# Side-chain changes in a minibinder against flagellar protein FliL

Target, FliL from Rhodospirillales (possibly a single domain of the protein): MLLLGGGFTAHMMGATEAIFGKPAITEVTLEIGKPVIQALPEIRTDLKKIGRRNHFIKLNLIVQVNENDLHVLQDETKLALIVDNIKTQLRDLEYKDVIGKEGSERLRFELLNVINFAIAPVKAHTVLFKDLIIQ

Starting minibinder, 79 residues: GLRLIREYDEKTGLLARVKDEDGNVVAKLFPFGEKDGLLLARIDIITKDGEELEAVLKADSVDEAEQYFFAFVKFIRAN

The two are predicted to dock like this:
Amino acid sequence: MLLLGGGFTAHMMGATEAIFGKPAITEVTLEIGKPVIQALPEIRTDLKKIGRRNHFIKLNLIVQVNENDLHVLQDETKLALIVDNIKTQLRDLEYKDVIGKEGSERLRFELLNVINFAIAPVKAHTVLFKDLIIQ
Amino acid sequence: GLRLIREYDEKTGLLARVKDEDGNVVAKLFPFGEKDGLLLARIDIITKDGEELEAVLKADSVDEAEQYFFAFVKFIRAN
């Protein structure tokens, strides 16, 4: 995970200092539609087996898209592809790689990329783990 | 209540935090880079039950990032 605080802020300050009400914002809003939230089906699968231990993961994702794109996340075929791709990603991960703060942060970025690959050219903007349970 | 208040960074003018009606910070937006013309950020958020959650965000512009962020916080705080 890359964290850029002061440097990013400084570069943006000169471009945005006086104005948040630019006409460009209005034009973008008209074309994109409102951001909306969609829960994905619960995902249940095994993590990568190391030795004799088998670990099971249950994951509930919440995803944000534009309202005009919501239908893609409600398409049964696309949902199946998303779920399958996520399960494939999870099965390549060891238990120690997904537990803790660092592991879960990495996983969020990986799954956002997996989702966006499956739904291209539509884009999800935000991913949250509503529940993450590892046994 | 469910009133949420936007708080902007005084120096940059960017939406940085969301507060509840009591003045408690319930969400933060941490921009951290750009890749392929997309802004990347982390969202830290506290549910109404006090659970600390983390989300990741991609957007095409600062204005879109701020819109996505606030909309996401509203959803989480309402549920």
């Amino acid at each position: 995970m890359l964290l850029l605080g002061g440097g990013f802020t400084a570069h943006m300050m000169g471009a945005t200092e006086a104005i948040f009400g630019k006409p460009a914002i209005t034009e973008v809003t008209l074309e994109i539609g409102k951001p909306v939230i969609q829960a994905l089906p619960e995902i249940r699968t095994d993590l990568k087996k190391i030795g004799r231990r088998n670990h099971f993961i249950k994951l509930n994702l919440i995803v944000q898209v534009n309202e005009n794109d919501l239908h893609v996340l409600q398409d049964e075929t696309k949902l199946a592809l998303i779920v399958d791709n996520i399960k494939t990603q999870l099965r390549d991960l060891e238990y120690k790689d997904v537990i803790g703060k660092e592991g879960s942060e990495r996983l969020r970025f990986e799954l956002l990329n997996v989702i966006n690959f499956a739904i291209a050219p539509v884009k999800a903007h935000t991913v949250l783990f509503k529940d993450l349970i590892i046994q | 209540g469910l009133r949420l208040i936007r708080e902007y960074d005084e120096k940059t003018g960017l939406l940085a935090r969301v507060k509840d009606e009591d003045g408690n910070v319930v969400a933060k937006l941490f921009p951290f880079g750009e890749k392929d013309g997309l802004l990347l950020a982390r969202i830290d958020i506290i549910t109404k039950d006090g659970e600390e959650l983390e989300a990741v965000l991609k957007a095409d512009s600062v204005d879109e990032a701020e819109q996505y962020f606030f909309a996401f916080v509203k959803f989480i705080r309402a549920n």

The site on FliL has a helix, bearing Glu105, Arg108 and Phe109, beside a β-sheet that offers the nonpolar Pro35, Ile37, Ile62 and Leu128. The binder's fifth strand pairs with the edge of this sheet through backbone hydrogen bonds to target His125 and Val127, and its helix lies across the sheet's face.

All structures and binding changes described here are computed predictions, not measurements. Each design is made from and compared with the best so far, called the parent.

## 1. K58Q and Q67R

The changes K58Q and Q67R bring a predicted gain in affinity. On the binder's fifth strand, Gln58 keeps the lysine's contact with target Leu112 and its backbone pairing with His125, but loses a hydrogen bond to Asn113. Binder residue 67, in the helix, only grazes the target before and after. These contacts do not explain the gain. Both changes are carried forward.

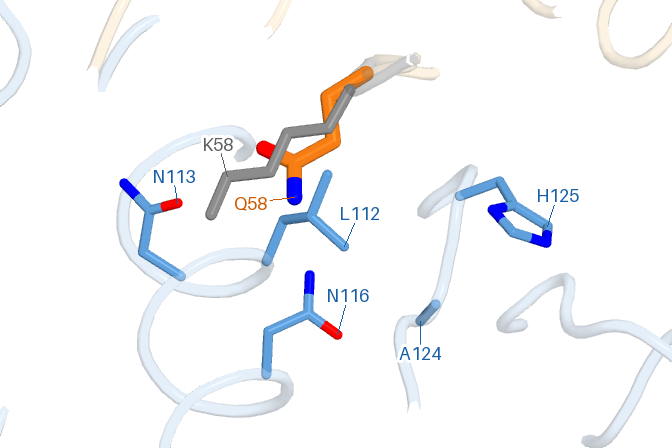
K58Q near target Leu112, Asn113 and His125, with the old side chain gray, the new one orange and target residues blue. Each close-up shows one of several predicted models, with close polar atoms joined by dashes; the text goes by what most predictions agree on, which may be fewer bonds.

## 2. A55Y and V56M

What A55Y and V56M do to predicted binding is reduce it sharply. In the parent's fifth strand, Ala55 rests on target Leu128, while Val56 lies against target Arg108 and Phe109 and pairs with the Val127 backbone. The variant cannot be placed reliably. Larger side chains may crowd the paired strands, though neither change is tested alone.

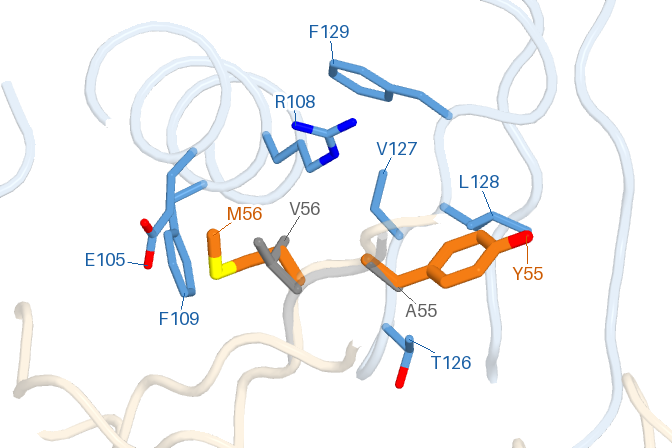
A55Y and V56M laid onto the parent's pose, near target Arg108, Phe109 and Leu128.

## 3. L38G and V56K

Carrying L38G and V56K, the binder is predicted to hold the target far more weakly than the parent does. Binder Leu38, on the fourth strand, only skims target Lys123, whereas Val56 is central to the interface. No dependable pose emerges, but a lysine at 56 would plausibly put positive charge against target Arg108. Glycine could also loosen the binder's own sheet.

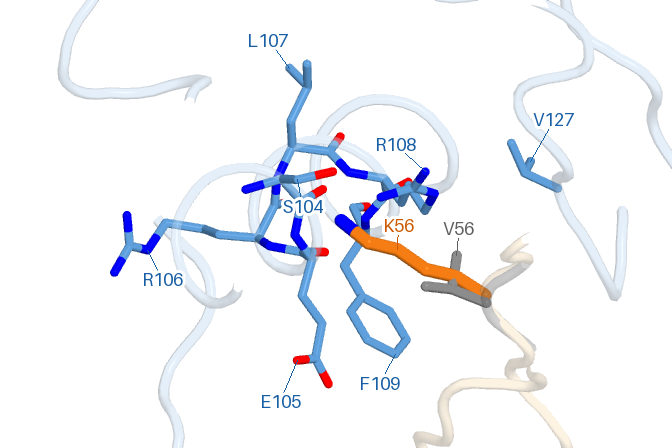
V56K superimposed on the parent's pose, beside target Glu105, Arg108 and Phe109.

## 4. L14D and Y68Q

Consider L14D with Y68Q, which worsens modelled binding. In a binder loop, Leu14 touches target Met12, and Asp14 finds no lasting partner. In the binder helix, Gln68 keeps the backbone hydrogen bond to target Gln64 and adds a hydrogen bond to His125, but gives up the tyrosine's contact with Pro35. The cost cannot be assigned to either change alone.

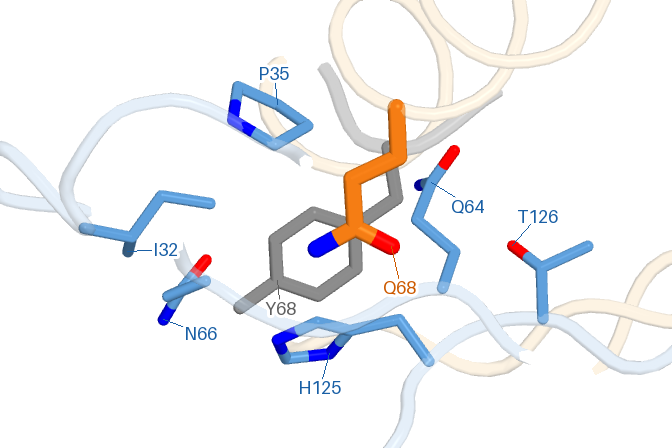
Y68Q among target Pro35, Gln64 and His125.

## 5. A55R and F72N

With A55R and F72N, computed affinity falls steeply. In the parent, Ala55 and the helix residue Phe72 both meet target Leu128, and the ring also reaches Ile37, Gln64 and Thr126. The variant's position is uncertain. One possibility is that a long, charged arginine cannot fit where alanine sits.

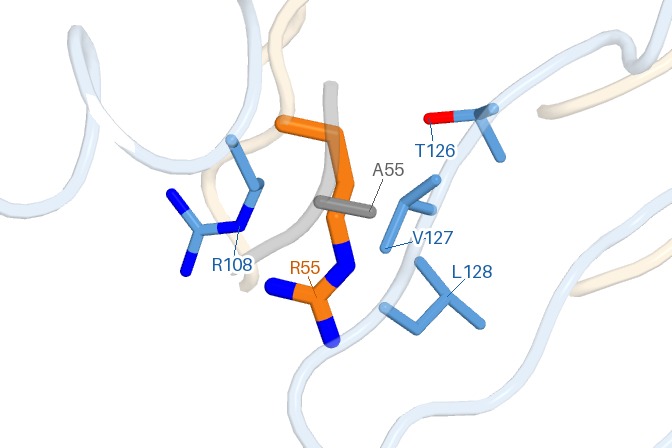
A55R near target Arg108, Thr126 and Leu128.

## 6. F32R

For F32R, the prediction is a large gain in affinity. On the binder's third strand, Phe32 lies against target Glu105 and Phe109. Arg32 gives up the aromatic contact and forms a salt bridge with Glu105 as the binder shifts position. Giving that carboxylate a charged partner in place of a nonpolar ring probably accounts for the gain. This design becomes the parent.

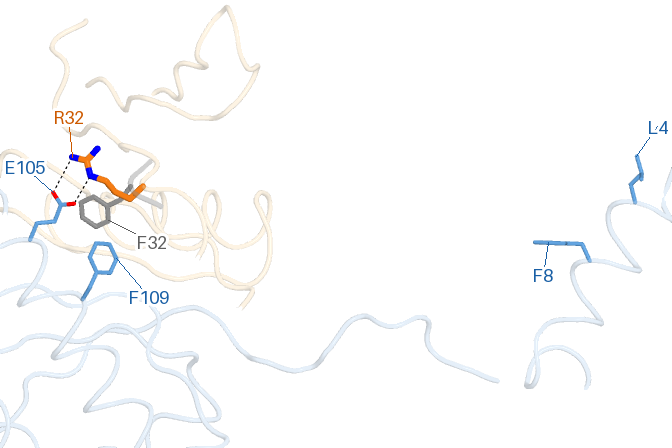
F32R beside target Glu105 and Phe109.

## 7. R32M and V56N

The effect of R32M and V56N on predicted binding is to reduce it greatly. Binder Met32 touches target Glu105 and Phe109 but cannot form the salt bridge. Binder Asn56 keeps the strand pairing and adds hydrogen bonds to target Arg108 and the Glu105 backbone. Elsewhere, binder Arg42 loses its packing against Glu105, and binder Glu54 its backbone hydrogen bond to Arg108. The new bonds apparently do not repay the losses.

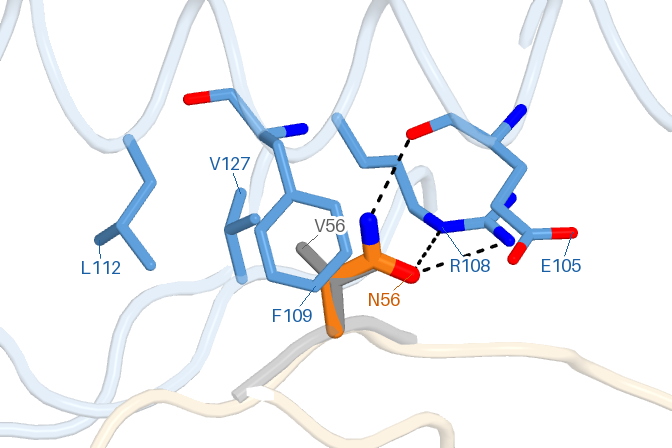
V56N with target Glu105, Arg108, Phe109 and Val127.

## 8. R42Q and V56P

Bearing R42Q and V56P, the binder forms a much weaker modelled interaction, in an altered pose. On its fourth strand, Gln42 still touches target Glu105 but lacks the arginine's salt bridge. Binder Pro56 nestles against the target helix, yet has no amide hydrogen to donate, and the backbone pairing with target Val127 disappears. Either loss could matter.

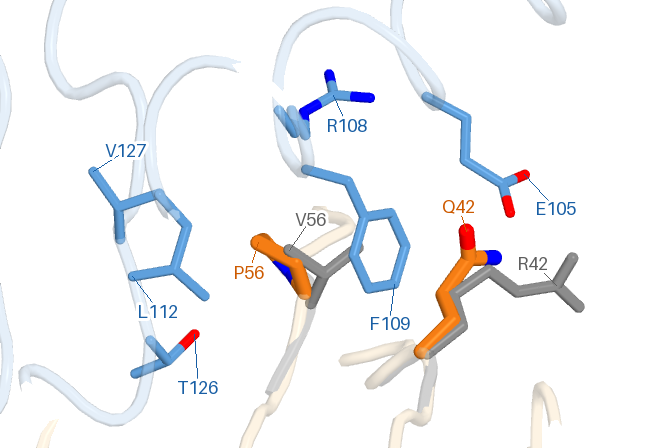
V56P and R42Q near target Glu105, Phe109 and Val127, with the parent laid onto the new pose.

## 9. A41I and L57W

Take A41I with L57W, which is predicted to worsen binding severely. On the binder's fourth strand, residue 41 hardly reaches target Phe109 in either form. On the fifth, Trp57 presses against target His125 and Thr126, which leucine only brushes, and the binder moves. The bulky indole may displace the binder, so added contact need not mean a better fit.

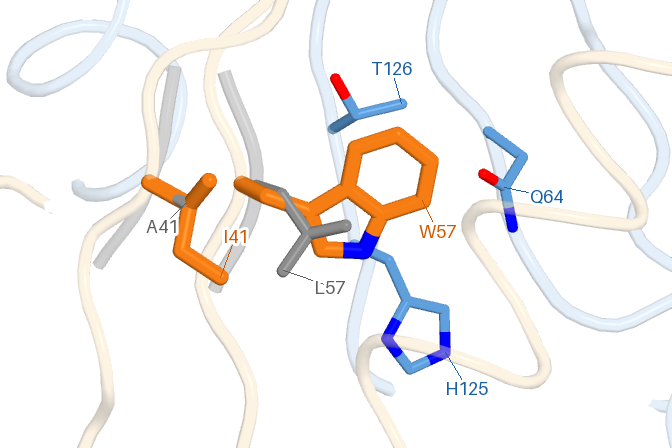
L57W and A41I with target Gln64, His125 and Thr126, the parent overlaid on the new pose.

## 10. A55V and Y68L

The expected affinity of the variant with A55V and Y68L drops far below the parent's. The parent's Ala55 meets target Leu128, and its Tyr68 meets target Pro35 and His125, but the variant yields no trustworthy pose for comparison. Even a branched valine may be too large at 55, although the accompanying change leaves this an inference.

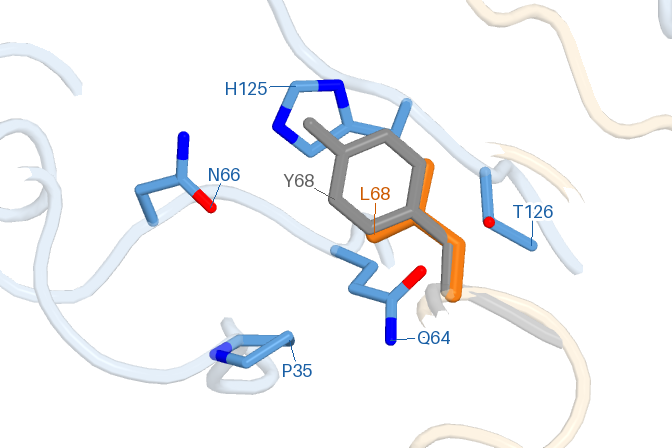
Y68L laid onto the parent's pose, near target Pro35, Gln64 and His125.

## 11. R67Q

For R67Q, the forecast is little change in affinity. The parent's Arg67 has no persistent target contact, while the restored glutamine leans on target Ile32 in a shifted pose. This indifference suggests that K58Q supplied the gain in design 1, though the background now differs. The parent keeps Arg67.

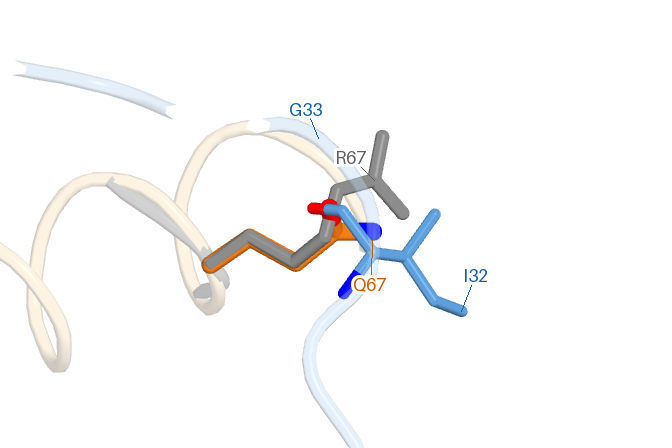
R67Q beside target Ile32 and Gly33, with the parent superimposed on the new pose.

## 12. Y68F and F72A

What Y68F and F72A do to computed binding is essentially nothing. Binder Ala72 gives up nearly all the ring's contact with the target sheet. As the binder resettles, its Phe68 spreads onto target Gln64, Val65 and Asn66, and its Leu57 meets target Thr126. These gains may offset the loss. Neither change is kept.

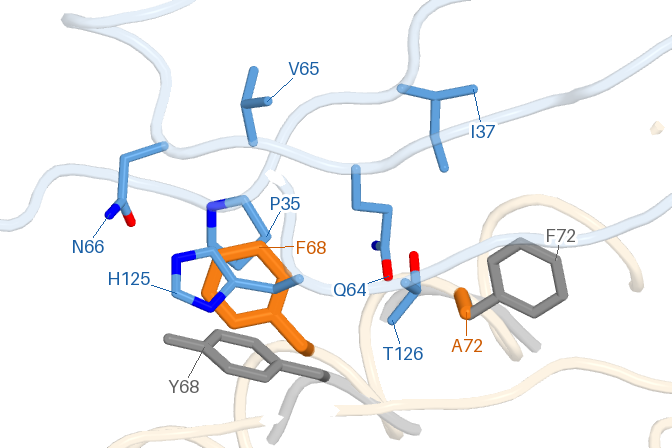
Y68F and F72A with target Pro35, Ile37, Gln64 and His125.

## 13. A41D and Y68N

With A41D and Y68N, the binder's predicted interaction roughly matches the parent's. Its residue 41 remains marginal, and its Asn68 keeps contact with target Gln64 and His125 while leaving Pro35. In the adjusted pose, binder Glu51 gains a salt bridge to target Lys130, while binder Arg42 and Glu54 lose some contact with the target helix. A ring at 68 thus seems dispensable. The parent stands.

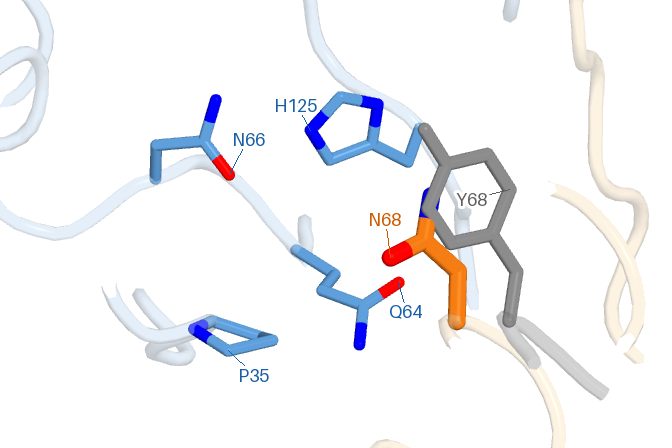
Y68N near target Pro35, Gln64 and His125.

## 14. L40F and V56Q

Consider L40F with V56Q, which weakens predicted binding. Binder residue 40, on the fourth strand, still meets target Phe109, and Gln56 retains valine's partners. The pose moves, however, and although hydrogen bonds form elsewhere, binder Glu54 loses its backbone bond to target Arg108. That also happens with Asn56, hinting that a polar amide suits this niche poorly.

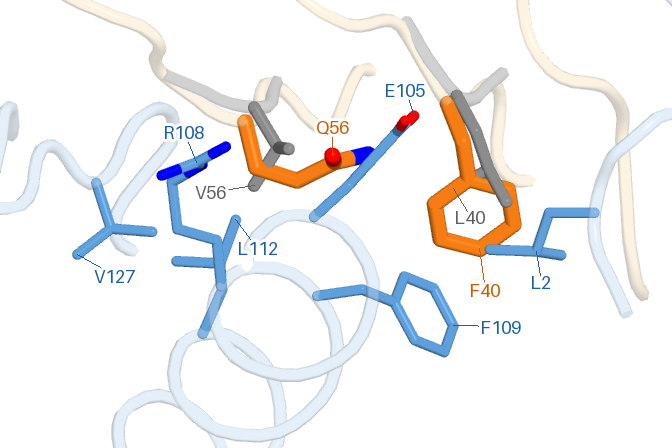
V56Q and L40F near target Arg108, Phe109 and Val127, with the parent laid onto the new pose.

## 15. R32K and I43V

With R32K and I43V, modelled affinity decreases. Binder Lys32 preserves the salt bridge to target Glu105, but binder Arg42 no longer packs against that residue. On the fourth strand, Val43 loses isoleucine's faint contact with target Thr126. Arginine's broad guanidinium group may offer more than charge alone, or the smaller valine may disturb the binder's own packing.

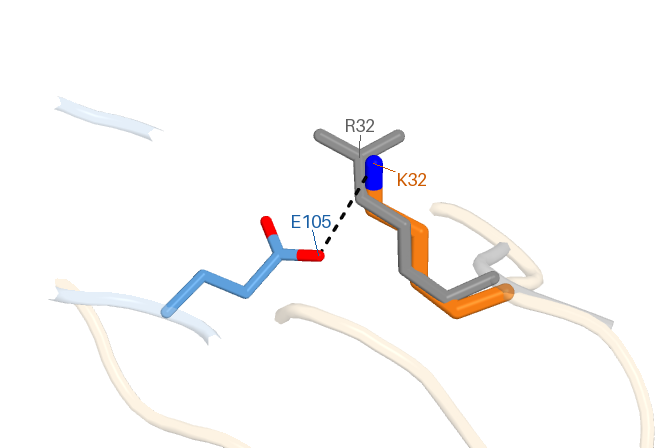
R32K beside target Glu105.

## 16. Q58M

The prediction for Q58M is no real change in affinity. In this parent, Gln58 hydrogen-bonds to target Asn113. Methionine simply rests against that residue, while keeping the contacts with target Phe109 and Leu112 and the backbone pairing with His125. The side-chain hydrogen bond therefore appears replaceable. Gln58 stays.

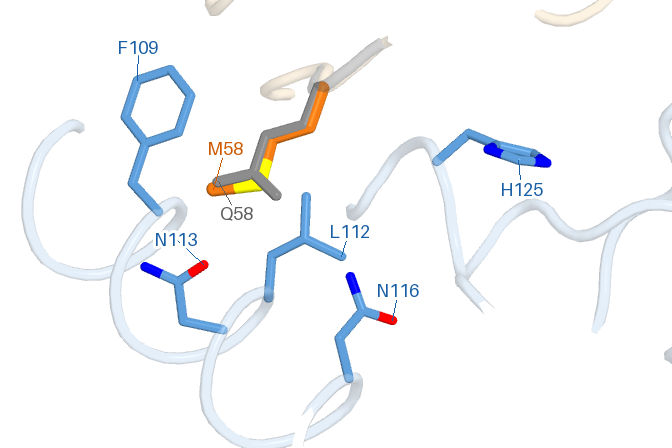
Q58M among target Phe109, Leu112, Asn113 and His125.

## 17. E54K and Y68L

The effect of E54K and Y68L on expected binding is negligible. On the binder's fifth strand, Lys54 loses the salt bridge to target Arg108 but keeps the backbone hydrogen bond. Binder Leu68 covers target Pro35 and His125 much as tyrosine does. Its tolerance here points to A55V as the likelier cause of the loss in design 10. The parent is unchanged.

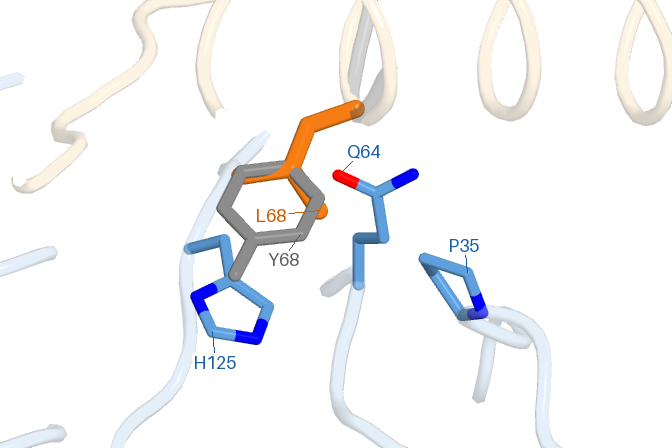
Y68L with target Pro35, Gln64 and His125, the parent overlaid on the new pose.

## 18. F75E and N79L

Carrying F75E and N79L, the binder forms a stronger predicted interaction than the parent. Its helix residue 75 touches target Ile37 in either form, and the terminal Leu79 now joins it, where asparagine had no stable contact. Binder Ile76 also reaches target Ile62, and binder Glu51 pairs with target Lys130, though close to the like-charged Asp131. Wider nonpolar coverage of the sheet is a plausible cause, but neither change is isolated. Both are kept.

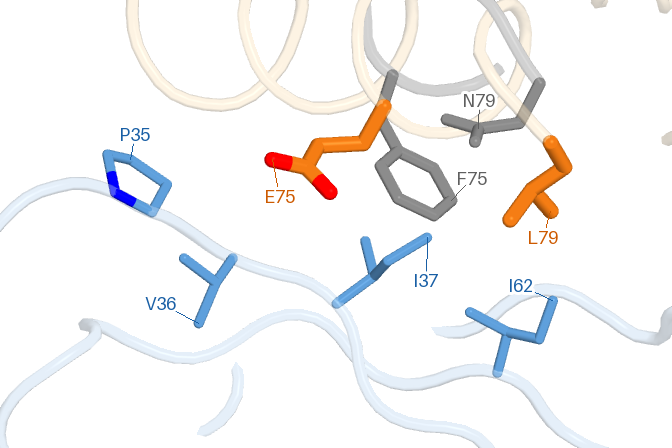
F75E and N79L near target Ile37 and Ile62.

## The resulting binder

Design 18 is the best overall. It carries F32R, K58Q, Q67R, F75E and N79L, and is predicted to bind far better than the start, through a confidently modelled interface.

Final sequence: GLRLIREYDEKTGLLARVKDEDGNVVAKLFPRGEKDGLLLARIDIITKDGEELEAVLQADSVDEAERYFFAFVKEIRAL

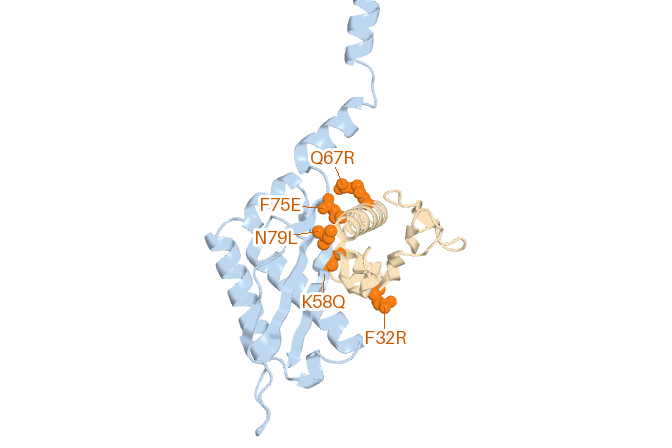
The final complex, with the target pale blue, the binder pale orange and side chains that differ from the start as orange spheres.

## What FliL wants from a binder

The predictions favor a strand that extends the target's sheet, with binder residues 56 and 58 pairing with the backbones of target Val127 and His125. Along it they prefer a small alanine at 55, against target Leu128, and a compact, nonpolar valine at 56, against target Arg108 and Phe109. Every design that replaces either fares worse, although each also carries another change.

The clearest single preference is for arginine at binder position 32, which joins binder Arg42 in engaging target Glu105. Nonpolar side chains at binder positions 76 and 79 appear to suit the patch formed by target Ile37, Ile62 and Leu128. Binder positions 54, 58, 67 and 68 allow some variety, and the ring at 72 can go when residue 68 is phenylalanine.

The predictions argue against bulk at 55 and probably 57, against long or polar side chains or proline at 56, and against giving up the arginines that face target Glu105.